# Mutating a nanobody against a PemK/MazF family toxin

A tryptophan stood out in this site, its only aromatic residue, set on a strand between a leucine and a proline. It belonged to our target, a PemK/MazF family toxin from a type II toxin-antitoxin system of Ignavibacteriota.

The target sequence was: MSRIDPVPPKYGEVWLVESREEESASDLWPAVVISSDAMEQMPLRLVAKIKNFQKGSGLWCVEVPQEKSSGLDQPAVVDAMQICSIETGRCRKRLGRLPADCMVEVAAAVAILVEHE

The starting binder, a nanobody of 119 residues, was: QVQLVESGGGLVQAGGSLRLSCTASGRTSSINAMAWFRQAPGKEREFLATVLWSDGWTYYMDSVKGRFTISRDKGKNTVYLQMDSLKPEDTAVYYCTATNWDPINTRYWGQGTQVTVSS

Folding the sequences together gives this model.
Amino acid sequence: MSRIDPVPPKYGEVWLVESREEESASDLWPAVVISSDAMEQMPLRLVAKIKNFQKGSGLWCVEVPQEKSSGLDQPAVVDAMQICSIETGRCRKRLGRLPADCMVEVAAAVAILVEHE
Amino acid sequence: QVQLVESGGGLVQAGGSLRLSCTASGRTSSINAMAWFRQAPGKEREFLATVLWSDGWTYYMDSVKGRFTISRDKGKNTVYLQMDSLKPEDTAVYYCTATNWDPINTRYWGQGTQVTVSS
């Protein structure tokens, strides 16, 4: 997989990304790419973190459909409040892709949070 | 809560092998990944390897790739670290961790097991 892979992370794909929440490296966390593929050549992606579903999630959390295409084996949500920029080299494993209608909901949540009309 | 108990540490000669085990108990259904770290005297804690709980995908730091193998047995809620070709610089306390992707409590730690590699 290493010769042609990794393929650049694309909009709507779910990846395990290397996030440094402690000084030690290699804490892997699931996230969905929310930045446009028009910027595919950039060394950065905008991602929204995915977390296990918990009751009481805010309106900015979008439920992930329970389909194998997402690559998630537990009930999960996209947390539109937890957006970050990540280098493409920190995207370590592609888990899958969210359905287009799920991504519409994610985009809507982000739009509300940034007060886009 | 998840509780983790490591075993299998000890004294071994350089070039030898050890197999560490770590068994999870408690709310184990929420585990997304398990991993091994180590901390040598006077050094920062070092990530070594992780295994994804769902499909067994593994990721290794370059320093141990090819010598260490992480594996898991979902039925026993157990992760293993097979350590081969051990060197004195592998001497450390080895820690098992379990991660859920919960934003509040994302990582649980065991108490650690000592591995000492003599020359």
């Amino acid at each position: 997989m290493s010769r042609i892979d990794p393929v650049p992370p694309k909009y709507g794909e779910v990846w395990l990304v290397e996030s440094r929440e402690e000084e030690s490296a290699s804490d892997l966390w699931p996230a969905v790419v929310i930045s446009s593929d028009a910027m595919e050549q950039m060394p950065l992606r905008l991602v929204a973190k995915i977390k296990n579903f918990q009751k009481g999630s805010g309106l900015w959390c979008v439920e992930v459909p329970q389909e194998k295409s997402s690559g998630l084996d537990q009930p999960a949500v996209v947390d539109a409040m937890q957006i970050c920029s990540i280098e493409t080299g920190r995207c370590r494993k592609r888990l899958g892709r969210l359905p287009a209608d799920c991504m519409v909901e994610v985009a809507a949540a982000v739009a509300i949070l940034v007060e886009h009309e | 809560q998840v509780q983790l108990v490591e075993s299998g540490g000890g004294l071994v000669q350089a070039g030898g092998s050890l197999r560490l085990s770590c068994t999870a108990s408690g709310r184990t259904s929420s585990i997304n990944a398990m991993a091994w770290f180590r901390q040598a005297p006077g050094k920062e804690r070092e990530f070594l390897a992780t295994v994804l709980w769902s499909d067994g995908w593994t990721y290794y730091m370059d320093s141990v790739k090819g010598r260490f193998t992480i594996s898991r047995d979902k039925g026993k809620n157990t992760v293993y670290l097979q350590m081969d070709s051990l060197k004195p610089e592998d001497t450390a306390v080895y820690y098992c961790t379990a991660t859920n992707w919960d934003p509040i409590n994302t990582r649980y730690w065991g108490q650690g097991t000592q591995v000492t590699v003599s020359s």

Every structure and outcome here was predicted by a model, and none was checked by experiment. A script chose the mutations, making each candidate from the best design so far, which I call the parent sequence. Residues are numbered sequentially along each chain, without an antibody numbering scheme.

## Aspartate 102 to arginine

The candidate with aspartate 102 to arginine was predicted to perform worse than the parent sequence. In CDR3, Asp102 had only grazed the target's Gln54, yet with arginine the model could not place the binder reliably. Reversing the charge near the target's lysines may have been responsible, since that faint contact explained little.

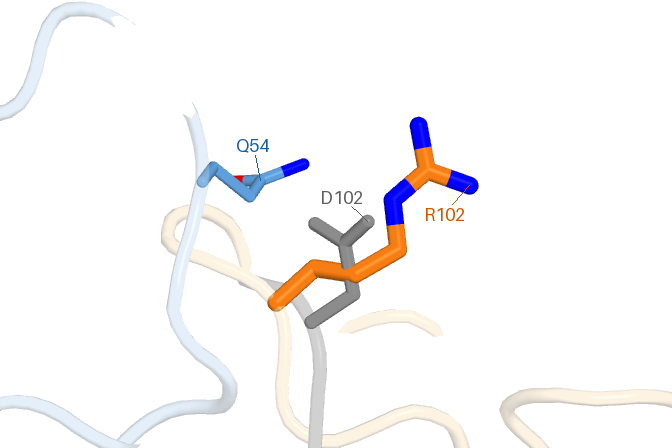
Aspartate 102 to arginine, with the old side chain in gray, the new one in orange and the target's Gln54 in blue. Throughout, dashed lines are the polar contacts of just the one model drawn; the discussion ignores those that don't recur across predictions.

## Tryptophan 57 to phenylalanine

When tryptophan 57 to phenylalanine was introduced, the modelled complex was weaker. From CDR2, Trp57 had rested against the target's Leu16, Leu28, Arg92 and Lys93, and the mutant had no dependable binding orientation. The smaller ring probably could not cover both the leucines and the long stems of the basic side chains as well.

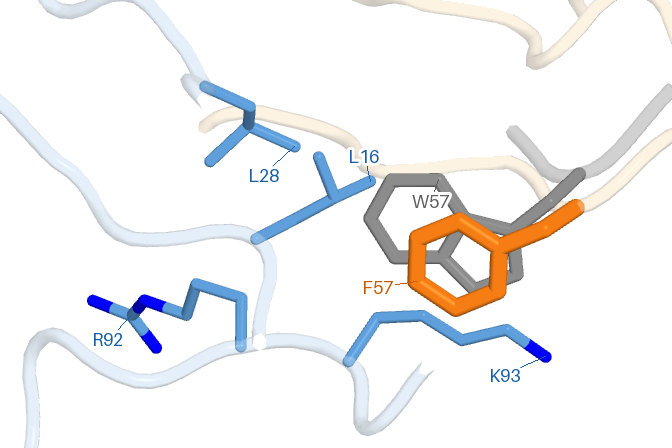
Tryptophan 57 to phenylalanine, beside the target's Leu16, Leu28, Arg92 and Lys93.

## Serine 54 to asparagine

With serine 54 to asparagine, the nanobody was expected to bind less tightly than the parent sequence. Ser54, in CDR2, had just brushed the target's Asp73, and the mutant's placement was uncertain. The contacts left this result unexplained.

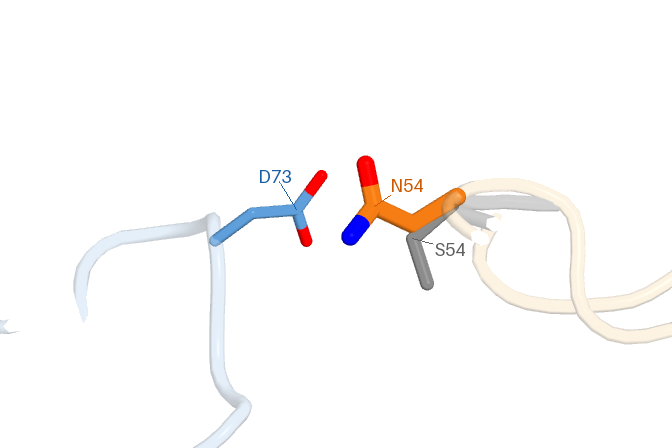
Serine 54 to asparagine, near the target's Asp73.

## Alanine 33 to leucine

The alanine 33 to leucine candidate was predicted to bind far better, and it became the parent sequence. In CDR1, Ala33 had made no lasting contact, whereas leucine reached the target's Leu28. The framework's Phe37 and Phe47 also gained contacts with the target's Ser26 and Ala25, respectively, and the binder's Asn100 formed a hydrogen bond to the target's Asn52. Leucine likely filled a hydrophobic gap and helped the surrounding interface settle.

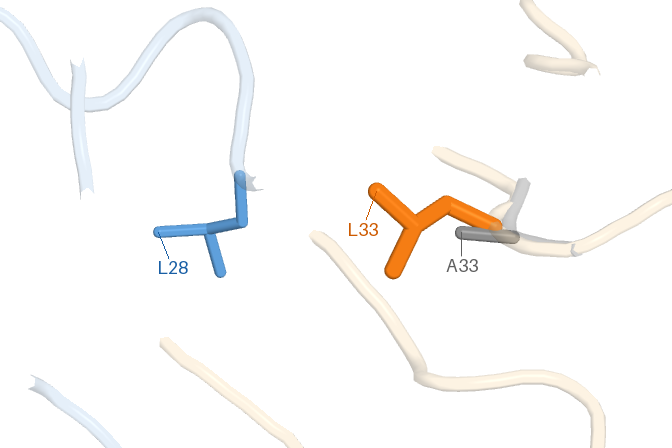
Alanine 33 to leucine, with the target's Leu28.

## Serine 29 to phenylalanine

Against the target, serine 29 to phenylalanine performed better in the prediction and was carried forward. This CDR1 position gave up a backbone hydrogen bond to the target's Gln74, which the phenylalanine scarcely touched. The newly gained framework contacts disappeared, while the binder's Tyr59 acquired a hydrogen bond to the target's Glu18. The benefit may have been indirect, because the ring's own contacts did not account for it.

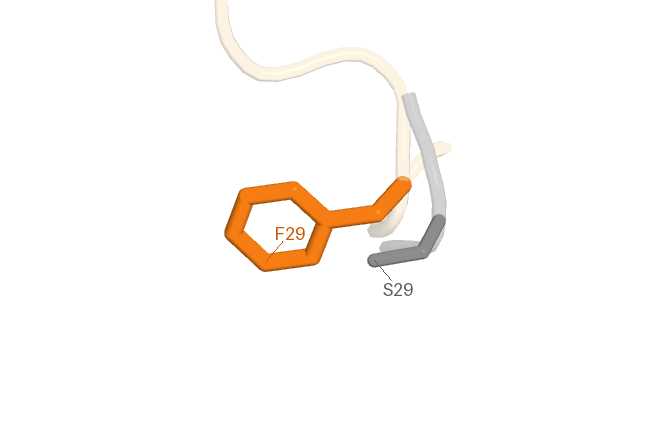
Serine 29 to phenylalanine, with no target residue close enough to be drawn.

## Leucine 52 to methionine

Changing leucine 52 to methionine gave a weaker predicted complex. Leu52, in CDR2, had lain against the target's Leu16 and Lys93. Methionine kept Lys93 but exchanged Leu16 for Leu95, suggesting that a flexible, unbranched chain fitted this hydrophobic spot less well.

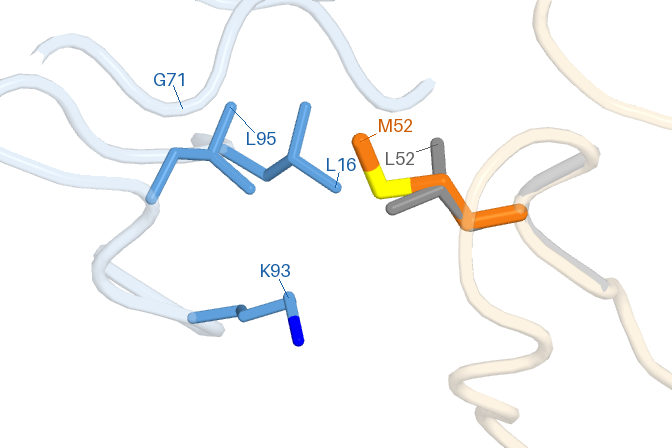
Leucine 52 to methionine, among the target's Leu16, Gly71, Lys93 and Leu95.

## Asparagine 32 to tryptophan

The nanobody carrying asparagine 32 to tryptophan was computed to bind less tightly than the parent sequence. Asn32, in CDR1, had formed a hydrogen bond with the target's Asn52. Tryptophan instead leaned on the target's Leu16 and Pro30, and the binder shifted. Despite new packing elsewhere, its Asn100 and Tyr59 lost their hydrogen bonds to the target's Asn52 and Glu18. Added hydrophobic contact apparently did not repay the polar losses.

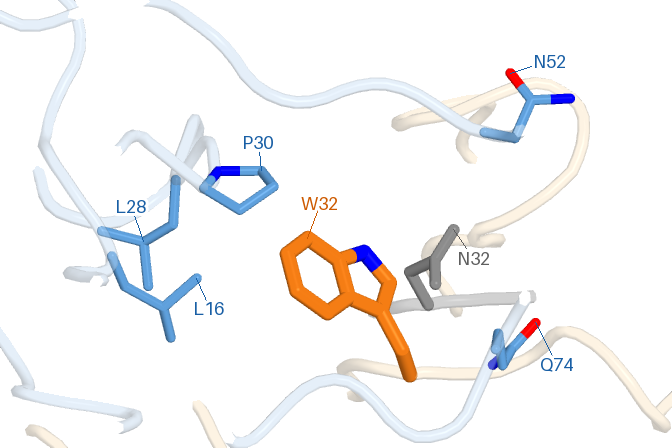
Asparagine 32 to tryptophan, with the target's Leu16, Leu28, Pro30, Asn52 and Gln74.

## Proline 103 to alanine

The proline 103 to alanine candidate bound better in the model, and this mutation joined Phe29 and Leu33 in the parent sequence. In CDR3, proline had sat against the target's Lys51 and Gln54, whereas alanine made a backbone hydrogen bond to its Lys49. The binder's Arg107 gained a hydrogen bond to the backbone of the target's Ser26, and Phe47 returned to the target's Ala25. Removing the proline ring plausibly let the loop adopt a more suitable shape.

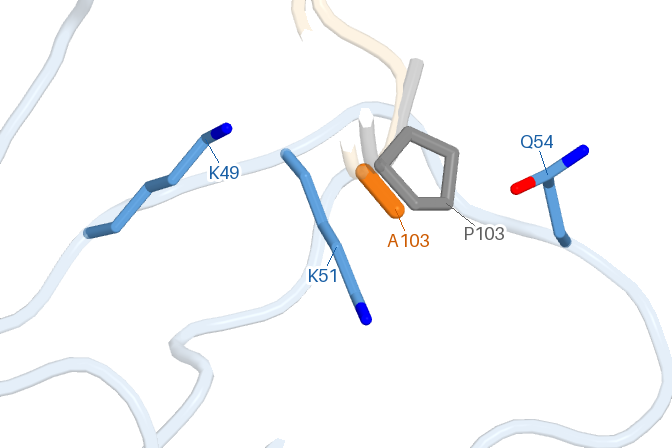
Proline 103 to alanine, near the target's Lys49, Lys51 and Gln54.

## Asparagine 32 to threonine

Asparagine 32 to threonine was predicted to perform far worse than the parent sequence. The hydrogen bond to the target's Asn52 vanished with no stable contact in its place, and the binder's Ser54, Trp57 and Trp101 lost packing against the target's Asp73, Leu16 and Trp29, respectively. Together with the tryptophan result, this suggested that the position needed the particular reach and geometry of asparagine's amide.

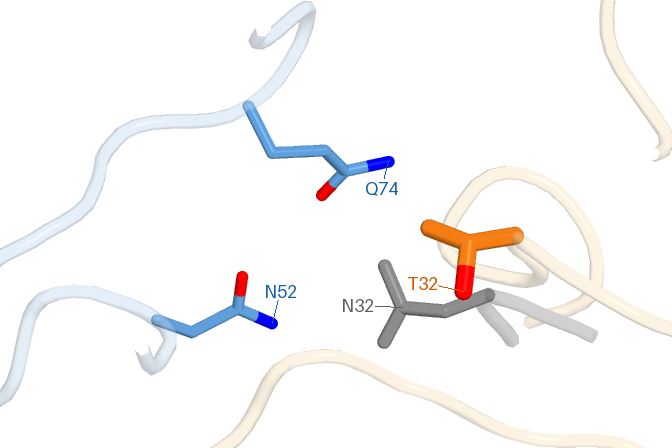
Asparagine 32 to threonine, with the target's Asn52 and Gln74.

## Alanine 103 to glycine

When alanine 103 to glycine was introduced, the modelled complex was about as tight as before, so alanine stayed. Glycine preserved the backbone hydrogen bond to the target's Lys49. Elsewhere contacts were traded: the binder's Ile31, for instance, gained a backbone hydrogen bond to the target's Gln74, while Tyr59 lost its bond to the target's Glu18. The backbone seemed to matter more here than the methyl group.

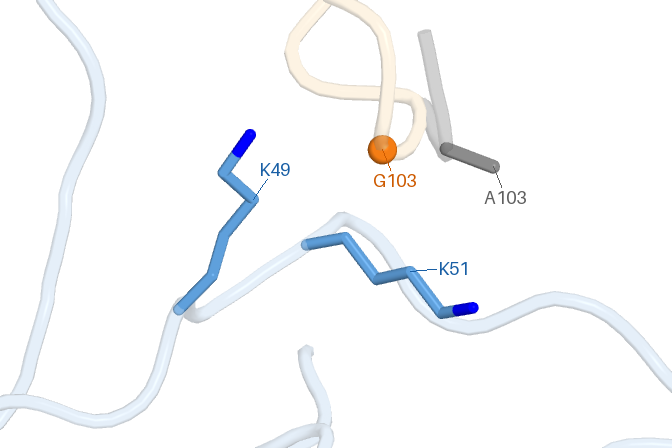
Alanine 103 to glycine, beside the target's Lys49 and Lys51.

## Tryptophan 101 to valine

The tryptophan 101 to valine candidate was expected to bind far worse. Trp101, in CDR3, had nestled against the target's Leu16, Trp29 and Pro30, made a hydrogen bond to the backbone of Leu28, and paired backbone to backbone with Asn52. With valine, no convincing arrangement emerged. A small branched side chain presumably could replace neither the indole's broad surface nor its hydrogen bond donor.

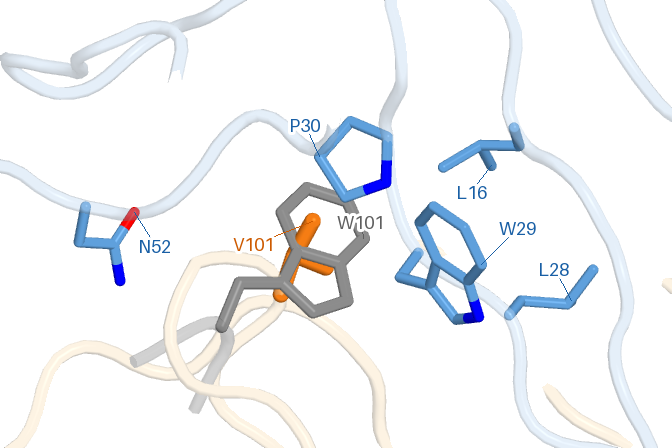
Tryptophan 101 to valine, laid onto the parent sequence's pose, with the target's Leu16, Leu28, Trp29, Pro30 and Asn52.

## Tryptophan 57 to tyrosine

In the prediction, tryptophan 57 to tyrosine performed worse than the parent sequence. Tyrosine still met the target's Leu16, Leu28 and Lys93 but missed Arg92. The binder's Thr50 gained contact with the target's Leu28, while Leu52 and Arg107 lost their links to the target's Lys93 and Ser26. As with phenylalanine, a single ring appeared too small for this surface.

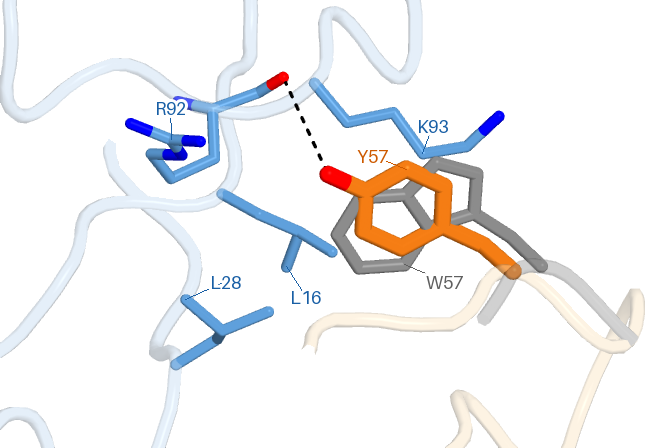
Tryptophan 57 to tyrosine, with the target's Leu16, Leu28, Arg92 and Lys93.

## Leucine 33 to phenylalanine

Introducing leucine 33 to phenylalanine made the computed complex far weaker. The ring retained leucine's contact with the target's Leu28 and even added Leu16, so the contacts alone did not explain the drop. One possibility was that a bulky, rigid ring crowded a patch already occupied by the binder's tryptophans.

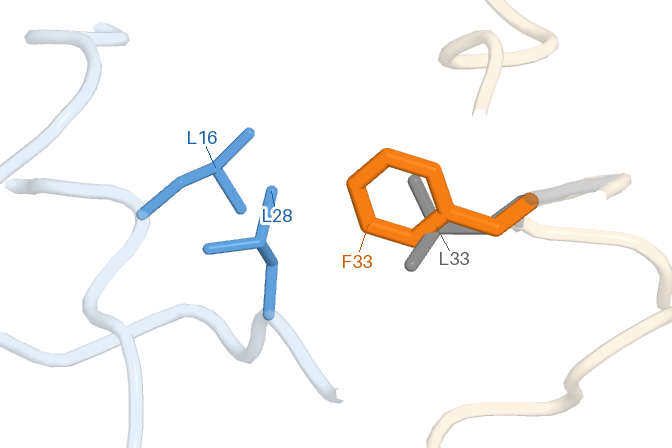
Leucine 33 to phenylalanine, beside the target's Leu16 and Leu28.

## Leucine 52 to proline

With leucine 52 to proline, the nanobody was predicted to bind far less tightly. Leucine had touched the target's Leu16 and Lys93, but the proline mutant could not be positioned with confidence. Like methionine, proline probably failed to reproduce leucine's fit, and it may also have distorted the CDR2 backbone.

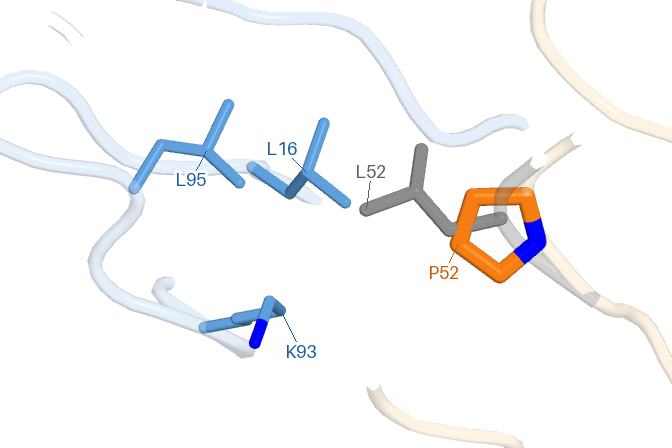
Leucine 52 to proline, laid onto the parent sequence's pose, with the target's Leu16, Lys93 and Leu95.

## Tryptophan 57 to phenylalanine, on the updated parent sequence

Now alongside Phe29, Leu33 and Ala103, tryptophan 57 to phenylalanine gave a candidate modelled to bind far worse. Tryptophan had still spanned the target's Leu16, Leu28, Arg92 and Lys93, and phenylalanine again left the binding orientation unresolved. The gains elsewhere had apparently not made the larger ring dispensable.

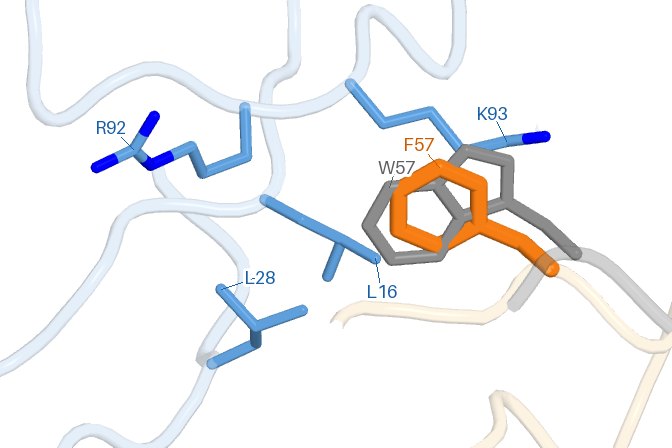
Tryptophan 57 to phenylalanine, among the target's Leu16, Leu28, Arg92 and Lys93.

## Leucine 33 to isoleucine

Leucine 33 to isoleucine was predicted to perform on par with the parent sequence, which kept its leucine. Both side chains rested on the target's Leu28. The binder's Ala103 and Asn105 picked up contacts with the target's Gln82 and Trp29, while Phe47 left the target's Ala25 and Tyr59 lost its hydrogen bond. Either medium-sized aliphatic side chain seemed able to fill the space.

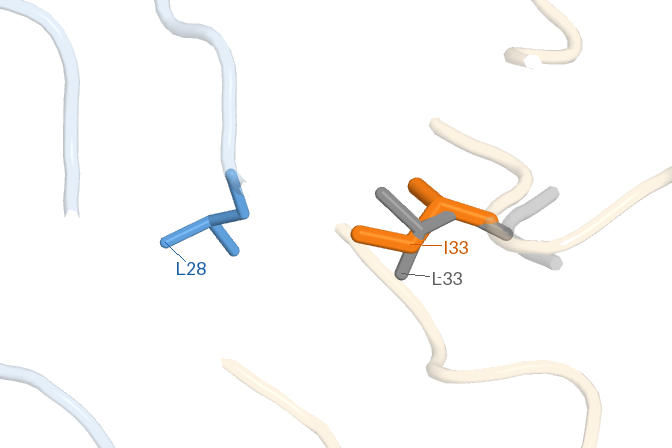
Leucine 33 to isoleucine, next to the target's Leu28.

## Tyrosine 59 to lysine

When tyrosine 59 to lysine was introduced, the predicted strength of the complex hardly changed, and tyrosine was retained. Tyr59, in CDR2, had lain against the target's Glu18 and Arg92, with a hydrogen bond to the glutamate. Lysine formed a salt bridge with Glu18 but brought its positive charge close to Arg92, so attraction and repulsion may have roughly cancelled.

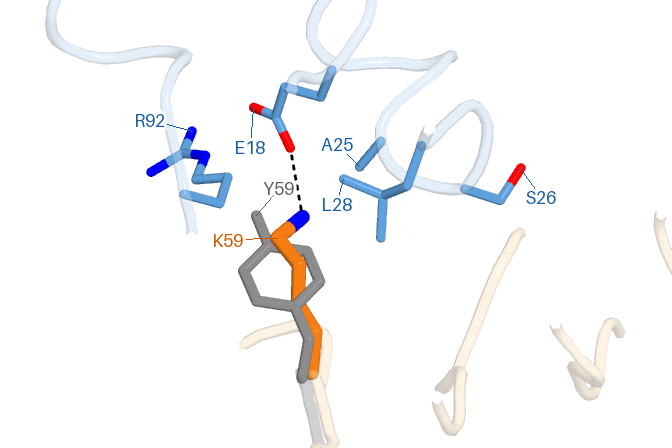
Tyrosine 59 to lysine, with the target's Glu18, Ala25, Ser26, Leu28 and Arg92.

## Serine 54 to arginine

The nanobody with serine 54 to arginine was expected to hold the target less tightly. By this stage, serine sat snugly against the target's Asp73. Arginine touched both Asp73 and the target's Gly71, forming a hydrogen bond to the glycine backbone, but it also approached the target's Lys93. Repulsion may have contributed, although the earlier loss with neutral asparagine suggested that small size mattered too.

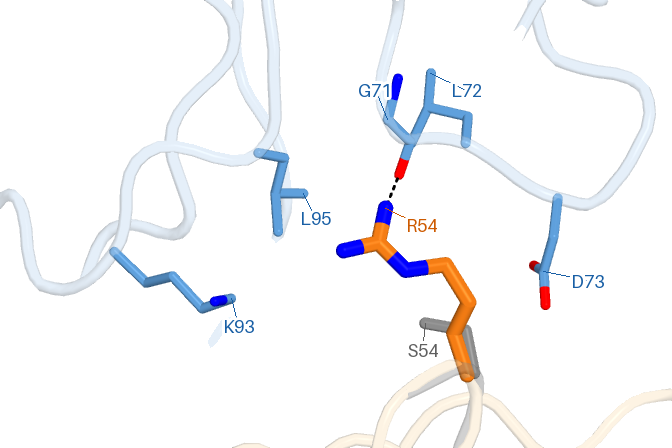
Serine 54 to arginine, near the target's Gly71, Leu72, Asp73, Lys93 and Leu95.

## Leucine 33 to glutamate

The leucine 33 to glutamate candidate was predicted to bind worse. Where leucine had pressed against the target's Leu28, glutamate made only glancing contact. A carboxylate is costly to remove from water, and this hydrophobic neighbour probably offered it little in return.

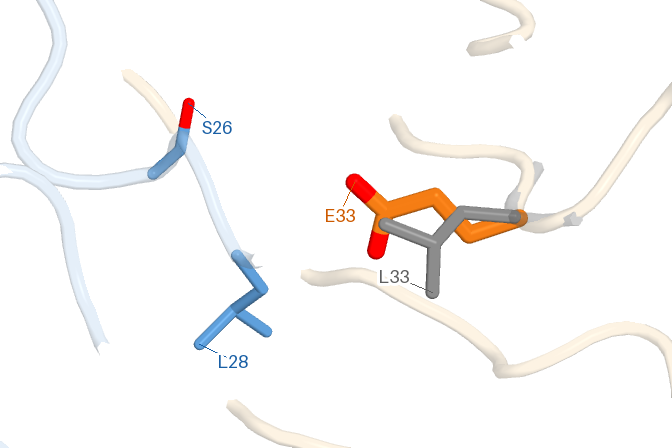
Leucine 33 to glutamate, with the target's Ser26 and Leu28.

## The final design and what the predictions favored

The best design combined serine 29 to phenylalanine, alanine 33 to leucine and proline 103 to alanine. It was predicted to bind far better than the starting nanobody, with a confidently modelled interface.

Its sequence was: QVQLVESGGGLVQAGGSLRLSCTASGRTFSINLMAWFRQAPGKEREFLATVLWSDGWTYYMDSVKGRFTISRDKGKNTVYLQMDSLKPEDTAVYYCTATNWDAINTRYWGQGTQVTVSS

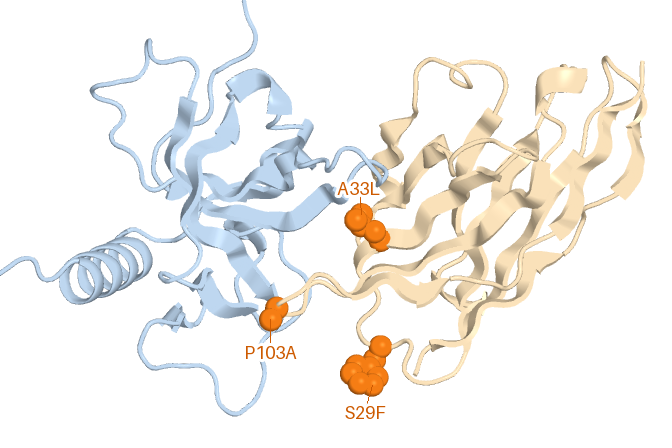
The whole final complex, with the target in pale blue, the binder in pale orange and the side chains that differ from the start as orange spheres.

The predictions favored a binder that covered the target's Leu16, Leu28, Trp29 and Pro30 with closely fitted hydrophobic side chains. That meant tryptophans at binder positions 57 and 101, leucine at 52, and leucine or isoleucine at 33.

Around that core, they favored the binder's Asn32 facing the target's Asn52, a small serine at 54, aspartate over arginine at 102, and alanine or glycine at 103 for a backbone hydrogen bond to the target's Lys49. The binder's Asp55 and Arg107 formed salt bridges with the target's Lys93 and Asp27, though neither position was varied. Binder position 59 accepted tyrosine or lysine, and phenylalanine was preferred at 29 for reasons that remained unclear.

The changes to avoid, by these predictions, were shrinking either interface tryptophan, replacing Asn32, putting an aromatic ring or a negative charge at 33, using methionine at 52 or proline at 52 or 103, and placing arginine at 54 or 102. Touching more of the target did not reliably improve predicted binding, which seemed to depend on how well each side chain's size, shape and charge suited its neighbours.